# Nanobody changes against a Micrarchaeota DUF655 protein

Target, a DUF655 domain-containing protein from a Micrarchaeota archaeon: MEEFAYVLDIVPFGDREGTAVYLIGLKYTLLKAKAKEKVPIKIGQRTYVGKDLEKREIVEKIRGRVDYDNLSEGARQNLKDVLKLIVKEKEKEFVEFLNKAKAISVRTHQLDFIPYVGKKTKKAILAEREKRPFESFEDVKARTGMDPVEAFAEKLYREISGRDVVKFFVVRF

Starting nanobody (VHH): QVQLVESGGGLVQAGGSLRLSCAASGFTSINFERYWYRQAPGKEREWVAAIWYNGSFIEYADSVKGRFTISRDNAKNTVYLQMNSLKPEDTAVYYCYVHRGKRYWGQGTQVTVSA

A model of the two together, with the target as the first chain:
Amino acid sequence: MEEFAYVLDIVPFGDREGTAVYLIGLKYTLLKAKAKEKVPIKIGQRTYVGKDLEKREIVEKIRGRVDYDNLSEGARQNLKDVLKLIVKEKEKEFVEFLNKAKAISVRTHQLDFIPYVGKKTKKAILAEREKRPFESFEDVKARTGMDPVEAFAEKLYREISGRDVVKFFVVRF
Amino acid sequence: QVQLVESGGGLVQAGGSLRLSCAASGFTSINFERYWYRQAPGKEREWVAAIWYNGSFIEYADSVKGRFTISRDNAKNTVYLQMNSLKPEDTAVYYCYVHRGKRYWGQGTQVTVSA
């Protein structure tokens, strides 16, 4: 169950009872909801979507989970940029992934499936983390040239949209 | 730039059928959801049906389920509403609607169902 989510899109007349809002939770669940009337909402806004109705500021009713193809066009177009916000919020988890990424087989490594990480960058990540673990995204960028926000947002986008078969982050419970 | 044009409305007796069309033009792609709304005299606009861009997700208002079918022909950039078993209560102006950065409504097409 998601407790917090980011707004992907706002569609007036997109819900049978008014304005639809599309969201992505911190666990990468895509949601469609009916927005509260007369409340200002912005794309990229972080909001409570949990069971405590008094804490909900913009969502009136959760309509349910949706697939990528059941998002509005605007939500699909905004998804990657909003994922960057989630990646930034979850910096510690993604830095830990880089510190602990491992070989999958004799010929493949988890890093081989991260966008924008070529052979040179992969080599730098492995060498630098052996010296000392990465401490932050800024530390990763300084020591390897990798931009983790861009890379992980793209990876998440590919996993959510079904473009990648190998999934590390978007997992159903 | 964007234009939505409805057609296919008319007068029909109860129990009859009509097929509405909504042709979209002025778009650079077809990757957007389409909505049908209707408005009877003296009433607010009522959501009728929606179809997502690839046709795999469709929703209907409870009042039309089983009688109306929404579909799309992406080659023609056109969405259809097949209305069967029509009732006098279905009498309304039917509007095609799209939201792409702003709200786009068609001009509407009148459907009149006589007893």
């Amino acid at each position: 169950m998601e407790e917090f989510a980011y707004v992907l899109d706002i569609v007036p007349f997109g819900d049978r009872e008014g304005t639809a809002v599309y969201l992505i939770g911190l666990k990468y669940t895509l949601l469609k909801a009916k927005a509260k009337e007369k409340v200002p909402i912005k794309i990229g806004q972080r909001t409570y979507v949990g069971k405590d109705l008094e804490k909900r500021e913009i969502v009136e009713k959760i309509r349910g989970r949706v697939d990528y193809d059941n998002l509005s066009e605007g939500a699909r177009q905004n998804l990657k940029d909003v994922l960057k916000l989630i990646v930034k919020e979850k910096e510690k988890e993604f830095v830990e992934f880089l510190n602990k990424a491992k070989a999958i087989s004799v010929r493949t490594h988890q890093l081989d499936f991260i966008p924008y990480v070529g052979k040179k960058t992969k080599k730098a990540i492995l060498a630098e983390r052996e010296k000392r673990p990465f401490e932050s995204f800024e530390d990763v960028k300084a020591r390897t040239g990798m931009d983790p926000v861009e890379a992980f947002a793209e990876k998440l986008y590919r996993e959510i949209s079904g473009r990648d078969v190998v999934k590390f982050f978007v997992v159903r419970f | 730039q964007v234009q939505l044009v409805e057609s296919g409305g008319g007068l029909v007796q109860a129990g009859g059928s009509l097929r509405l069309s909504c042709a979209a033009s002025g778009f650079t792609s077809i990757n957007f959801e389409r909505y049908w709304y209707r408005q009877a005299p003296g009433k607010e606009r009522e959501w009728v049906a929606a179809i997502w861009y690839n046709g795999s997700f469709i929703e209907y208002a409870d009042s039309v389920k089983g009688r109306f079918t929404i579909s799309r022909d992406n080659a023609k950039n056109t969405v259809y509403l097949q209305m069967n078993s029509l009732k006098p209560e279905d009498t309304a102006v039917y509007y095609c609607y799209v939201h792409r950065g702003k709200r786009y409504w068609g001009q509407g097409t009148q459907v009149t169902v006589s007893a």

The site had two main parts: a strand and loop spanning target I10 to R16, and a loop from D67 to S72 leading into the helical residues E73 and R76. Target strand residues Y22 and K32 completed it. Numbering is sequential along each chain and follows no antibody scheme.

In the starting design, the binder's CDR3 and framework aromatics covered much of the first part, CDR2 lay against the second loop, and CDR1 reached the helix. All structures were predicted, and every effect came from comparing modelled interfaces, with nothing measured. Each mutant was made from the best design so far, called the working design, and judged against it.

## E33D, Y53G, F57L and R103K

Together, E33D, Y53G, F57L and R103K were computed to be strongly unfavorable. Binder E33 had rested against target S72 and hydrogen-bonded to the E73 backbone, while binder Y53 had bonded to target D69 and leaned on R76. Binder F57 had covered target D67, D69 and N70, and binder R103 had met target P12 and F13. The mutant could not be placed reliably. Shortening several contact residues at once may have removed too much, but no single change could be blamed.

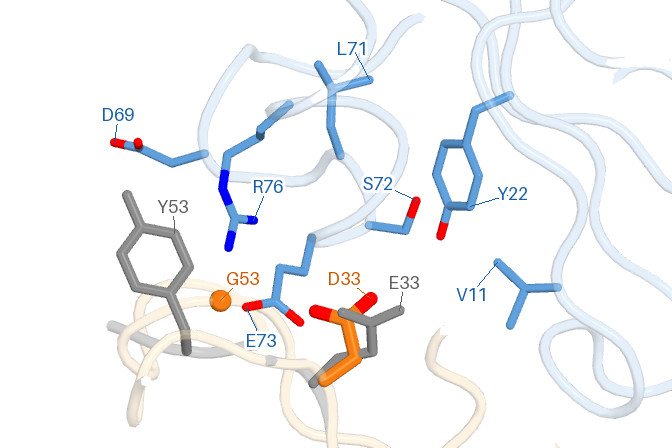
E33D and Y53G laid onto the earlier pose near target D69, S72, E73 and R76, with old side chains gray, new ones orange and target residues blue. These views use one predicted model apiece and draw its polar contacts as dashes; some don't hold up in repeat predictions, and the text doesn't count them.

## F57V

F57V was computed to be unfavorable. The phenylalanine had spanned target D67, D69 and N70, whereas valine reached only N70. A new hydrogen bond from binder S56 to target N70 did not make up the difference. A short, branched side chain probably covered too little of this loop, and F57 stayed.

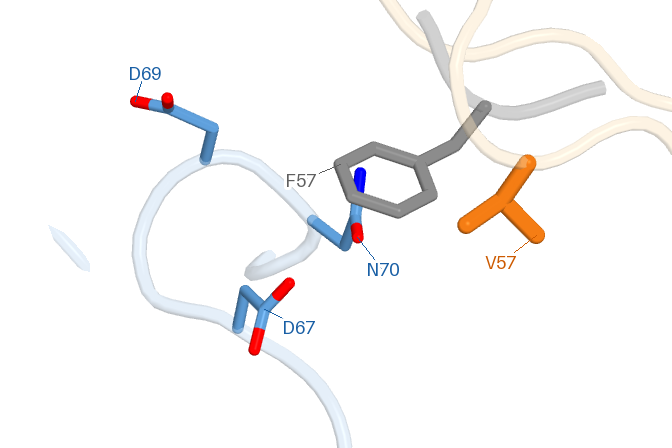
F57V beside target D67, D69 and N70.

## E33D and Y97W

The pairing of E33D with Y97W was computed to be highly unfavorable, and it gave no dependable binding arrangement. Binder Y97 had lain against target P12 and F13 and hydrogen-bonded to the P12 backbone. Tryptophan is bulkier and lacks tyrosine's hydroxyl, while aspartate keeps glutamate's charge with less reach toward target E73. Either change could have broken a bond to the target backbone.

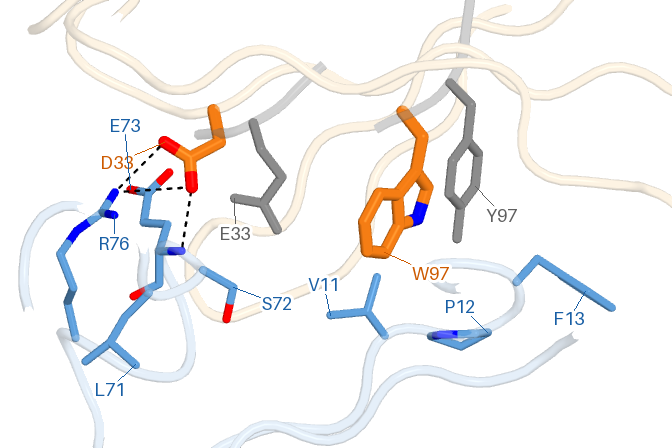
E33D and Y97W with target P12, F13, S72 and E73.

## S29N, E33H, Y53Q and Y97L

A strongly unfavorable effect was computed for S29N, E33H, Y53Q and Y97L. Binder S29 had only grazed target E73, but the other three residues had each supplied both packing and a hydrogen bond, to target E73, D69 and P12 respectively. The mutant's position was uncertain, plausibly because both parts of the site were disturbed together.

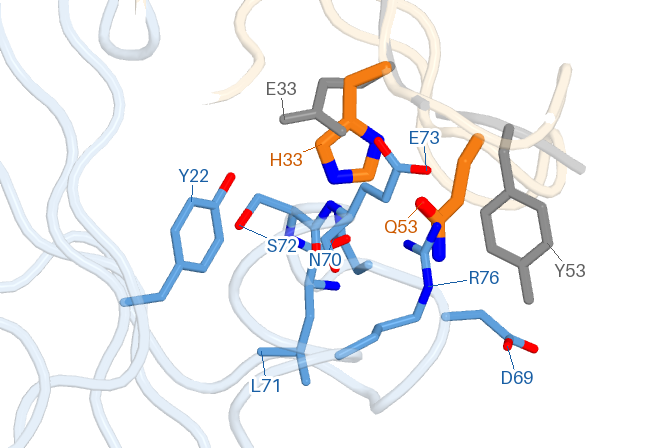
E33H and Y53Q superposed on the earlier pose, with target D69, S72, E73 and R76.

## E33H and Y53H

The double mutant E33H and Y53H was computed to be very unfavorable. No trustworthy complex emerged, so the new contacts were unknown. Histidine lacks the carboxylate that suited the backbone of target E73, and it has less reach than the tyrosine that had bridged target D69 and R76. The two possible costs could not be separated.

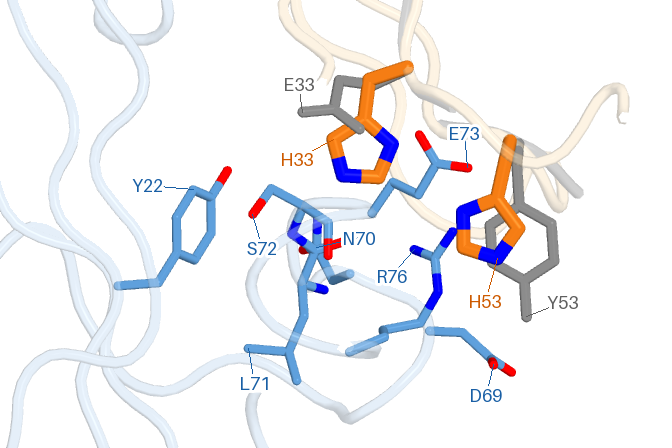
E33H and Y53H overlaid on the earlier pose near target D69, S72, E73 and R76.

## F32R

On its own, F32R was computed to be strongly unfavorable. Binder F32 had rested against target E73. Although arginine could in principle pair with that glutamate, the mutant had no well-defined placement. The ring may have provided a flat, nonpolar surface or helped shape CDR1, roles that a flexible cation would fill poorly.

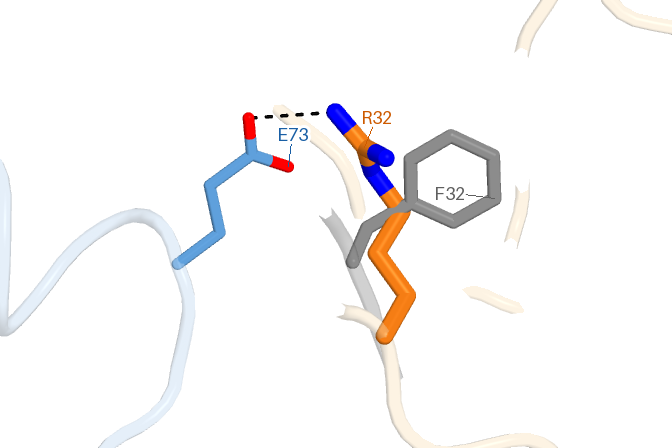
F32R next to target E73.

## N31H, F57Y, E59A and R100N

Combining N31H, F57Y, E59A and R100N was computed to be highly unfavorable. The backbone of binder N31 had hydrogen-bonded to target R76, and salt bridges had joined binder E59 to target K32 and binder R100 to target E73. The changes removed both of those binder charges and added a hydroxyl to the ring at position 57. Without a reliable model of the complex, the loss could not be assigned to any one of them.

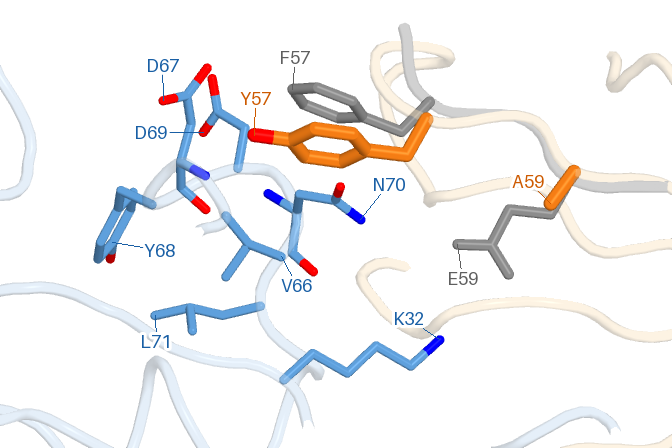
F57Y and E59A laid onto the earlier pose, with target K32, D67, D69 and N70.

## S29G, Y35E, Y53F and R100N

For S29G, Y35E, Y53F and R100N, the computed effect was very unfavorable, and the binding geometry was unresolved. Binder Y35 had sat against target G14, where a glutamate would replace a broad ring with a charge that is costly to bury. Y53F removed the hydroxyl available to target D69, and R100N removed the charge facing target E73. Their separate contributions were unknown, and the starting sequence remained the working design.

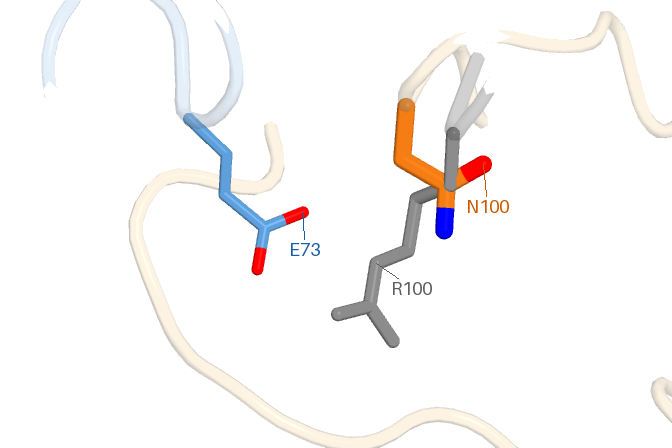
R100N superposed on the earlier pose beside target E73.

## H99Y

H99Y was computed to be favorable and entered the working design. Tyrosine lay against target V11 and P12 just as histidine had, while binder R103 lost its contact with P12. The contacts alone did not explain the gain, though a larger, less polar ring may have suited the nonpolar valine and proline better.

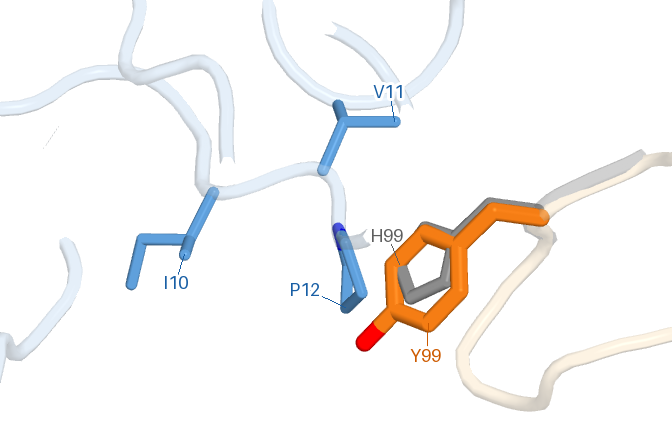
H99Y with target I10, V11 and P12.

## W52D and R100Y

W52D with R100Y was computed to be strongly unfavorable. Binder W52 had pressed against target N70 and hydrogen-bonded to its backbone, and binder R100 had paired with target E73. The mutant could not be positioned with confidence. Exchanging a large indole for a small acid near target D67 and D69 was a plausible cause, although W52D was not tested alone.

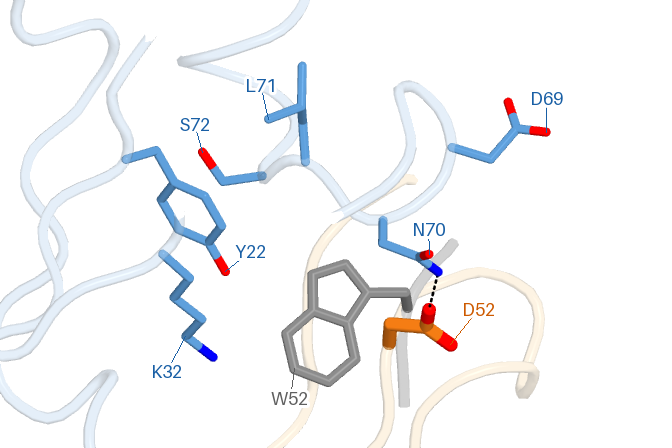
W52D among target Y22, K32, D69, N70 and L71.

## R34M and F57Y

A favorable effect was computed for R34M and F57Y, and both were carried forward. Binder Y57 stayed against target D69 and N70 and traded packing against D67 for a hydrogen bond to it. Binder W52 also picked up a bond to the backbone of target L71. Neither arginine nor methionine at binder position 34 made a consistent target contact. The hydroxyl meeting an aspartate offered the most direct explanation, but an indirect contribution from M34 remained possible.

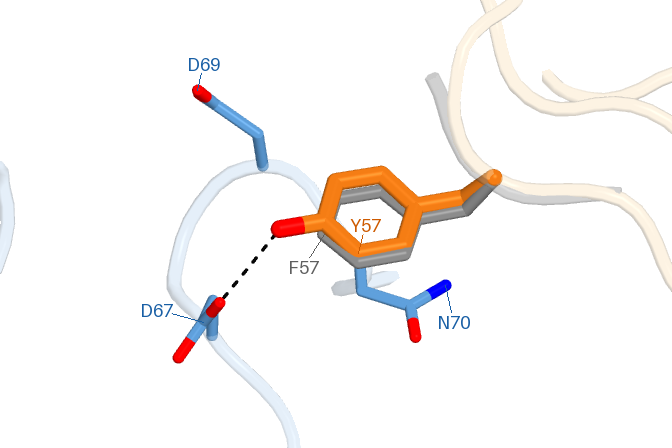
F57Y against target D67, D69 and N70.

## Y35F

Y35F was computed to be very unfavorable. The ring still met target G14, but binder E33 lost its hydrogen bond to the backbone of target E73, and binder Y57 lost both its bond to target D67 and its packing against D69. A new hydrogen bond from binder S56 to target N70 and a salt bridge from binder E59 to target R16 did not compensate. The Y35 hydroxyl had shown no direct bond to the target, so it may have helped organize neighboring binder side chains.

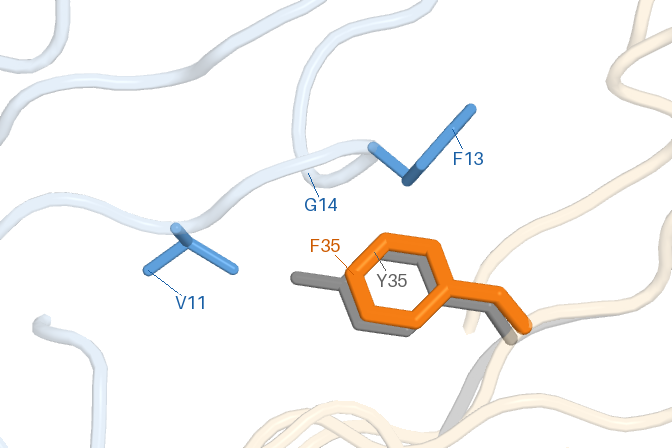
Y35F near target V11, F13 and G14.

## F32K

The change F32K was computed to be highly unfavorable. It removed the ring that had contacted target E73 and left no credible placement for the nanobody. Lysine thus behaved as arginine had, supporting the inference that a complementary charge could not replace phenylalanine's packing here.

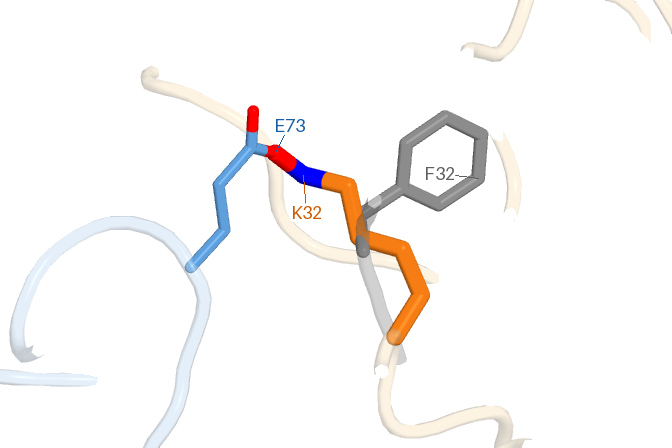
F32K beside target E73.

## N31H

When made alone, N31H was computed to be strongly unfavorable. In the working design, binder N31 had packed against target E73 and bonded through its own backbone to target R76. Histidine only brushed these residues, and binder Y53 also lost its packing against target D69. The bulkier ring may have shifted CDR1, which would explain how a side-chain change cost a backbone bond.

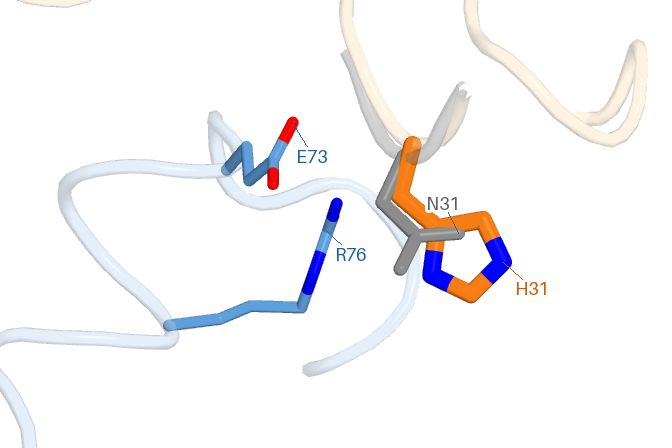
N31H with target E73 and R76.

## S29F, N54L, R100K and R103K

The set S29F, N54L, R100K and R103K was computed to be favorable, and all four joined the working design. Binder L54 settled against target D69, which asparagine had scarcely reached. Binder K103 contacted target P12 as well as F13, where arginine had met only F13. Elsewhere, binder Y57 added packing against target D67, and binder W52 gained a hydrogen bond to target Y22 while losing the one to the L71 backbone.

Binder F29 and K100 made no persistent target contact, so the gain came despite losing the salt bridge from position 100 to target E73. Closer packing on both parts of the site may have outweighed that loss, but no change was isolated.

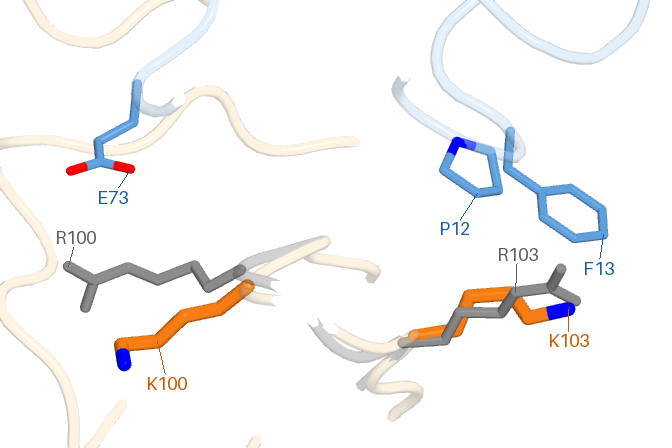
R103K and R100K with target P12, F13 and E73.

## Y57K

Y57K was computed to be unfavorable and was not kept. Lysine retained contact with target N70 but lost tyrosine's hydrogen bond to D67 and its packing against D67 and D69. Target D69 also lost its bond to binder Y53 and its contact with binder L54. As with valine, removing the ring seemed to loosen CDR2, even though lysine's charge complemented the acidic loop and binder S56 gained a bond to the backbone of target D69.

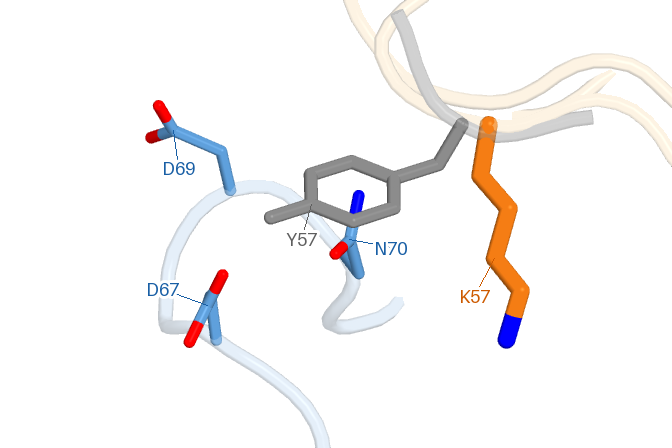
Y57K beside target D67, D69 and N70.

## The design with S29F, R34M, N54L, F57Y, H99Y, R100K and R103K

The best design overall carried these seven changes. Together they were computed to be strongly favorable relative to the start, and the interface was predicted with confidence.

Final sequence: QVQLVESGGGLVQAGGSLRLSCAASGFTFINFEMYWYRQAPGKEREWVAAIWYLGSYIEYADSVKGRFTISRDNAKNTVYLQMNSLKPEDTAVYYCYVYKGKKYWGQGTQVTVSA

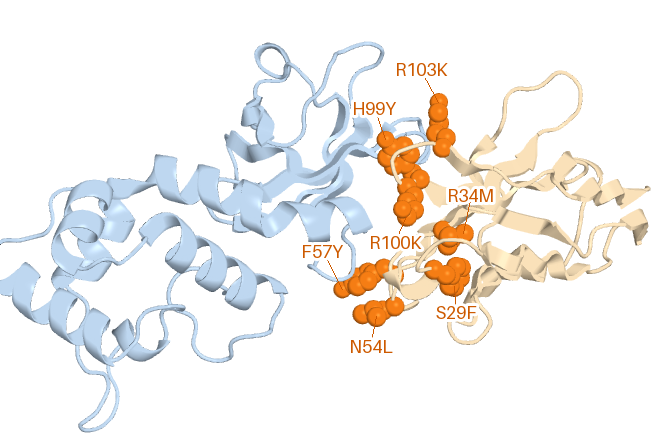
The whole final complex, with the target pale blue, the binder pale orange and side chains that differ from the start as orange spheres.

## What the predictions favored

The predictions favored aromatic cover over target V11 to R16, supplied by binder Y35, Y37, W47, Y97, Y99 and W105, with K103 alongside. Tyrosine was preferred to phenylalanine at 35 and to histidine at 99, while the framework aromatics went untested. Against the target's acidic D67 to N70 loop, the favored arrangement was binder W52, Y53 and Y57, rings that both pack and hydrogen-bond, next to a nonpolar L54. At the target helix, it was a compact N31, an aromatic F32 and an E33 able to reach the backbone. Binder E59 kept its salt bridge to target K32. Evidence for binder positions 33, 52, 53, 54, 59, 97 and 103 came only from combined changes.

The predictions argued against valine or lysine at binder position 57, histidine at 31, a cation at 32 and loss of the hydroxyl at 35. Although the site carried several acids, replacing a well-packed ring with a positive charge was computed to be unfavorable each time.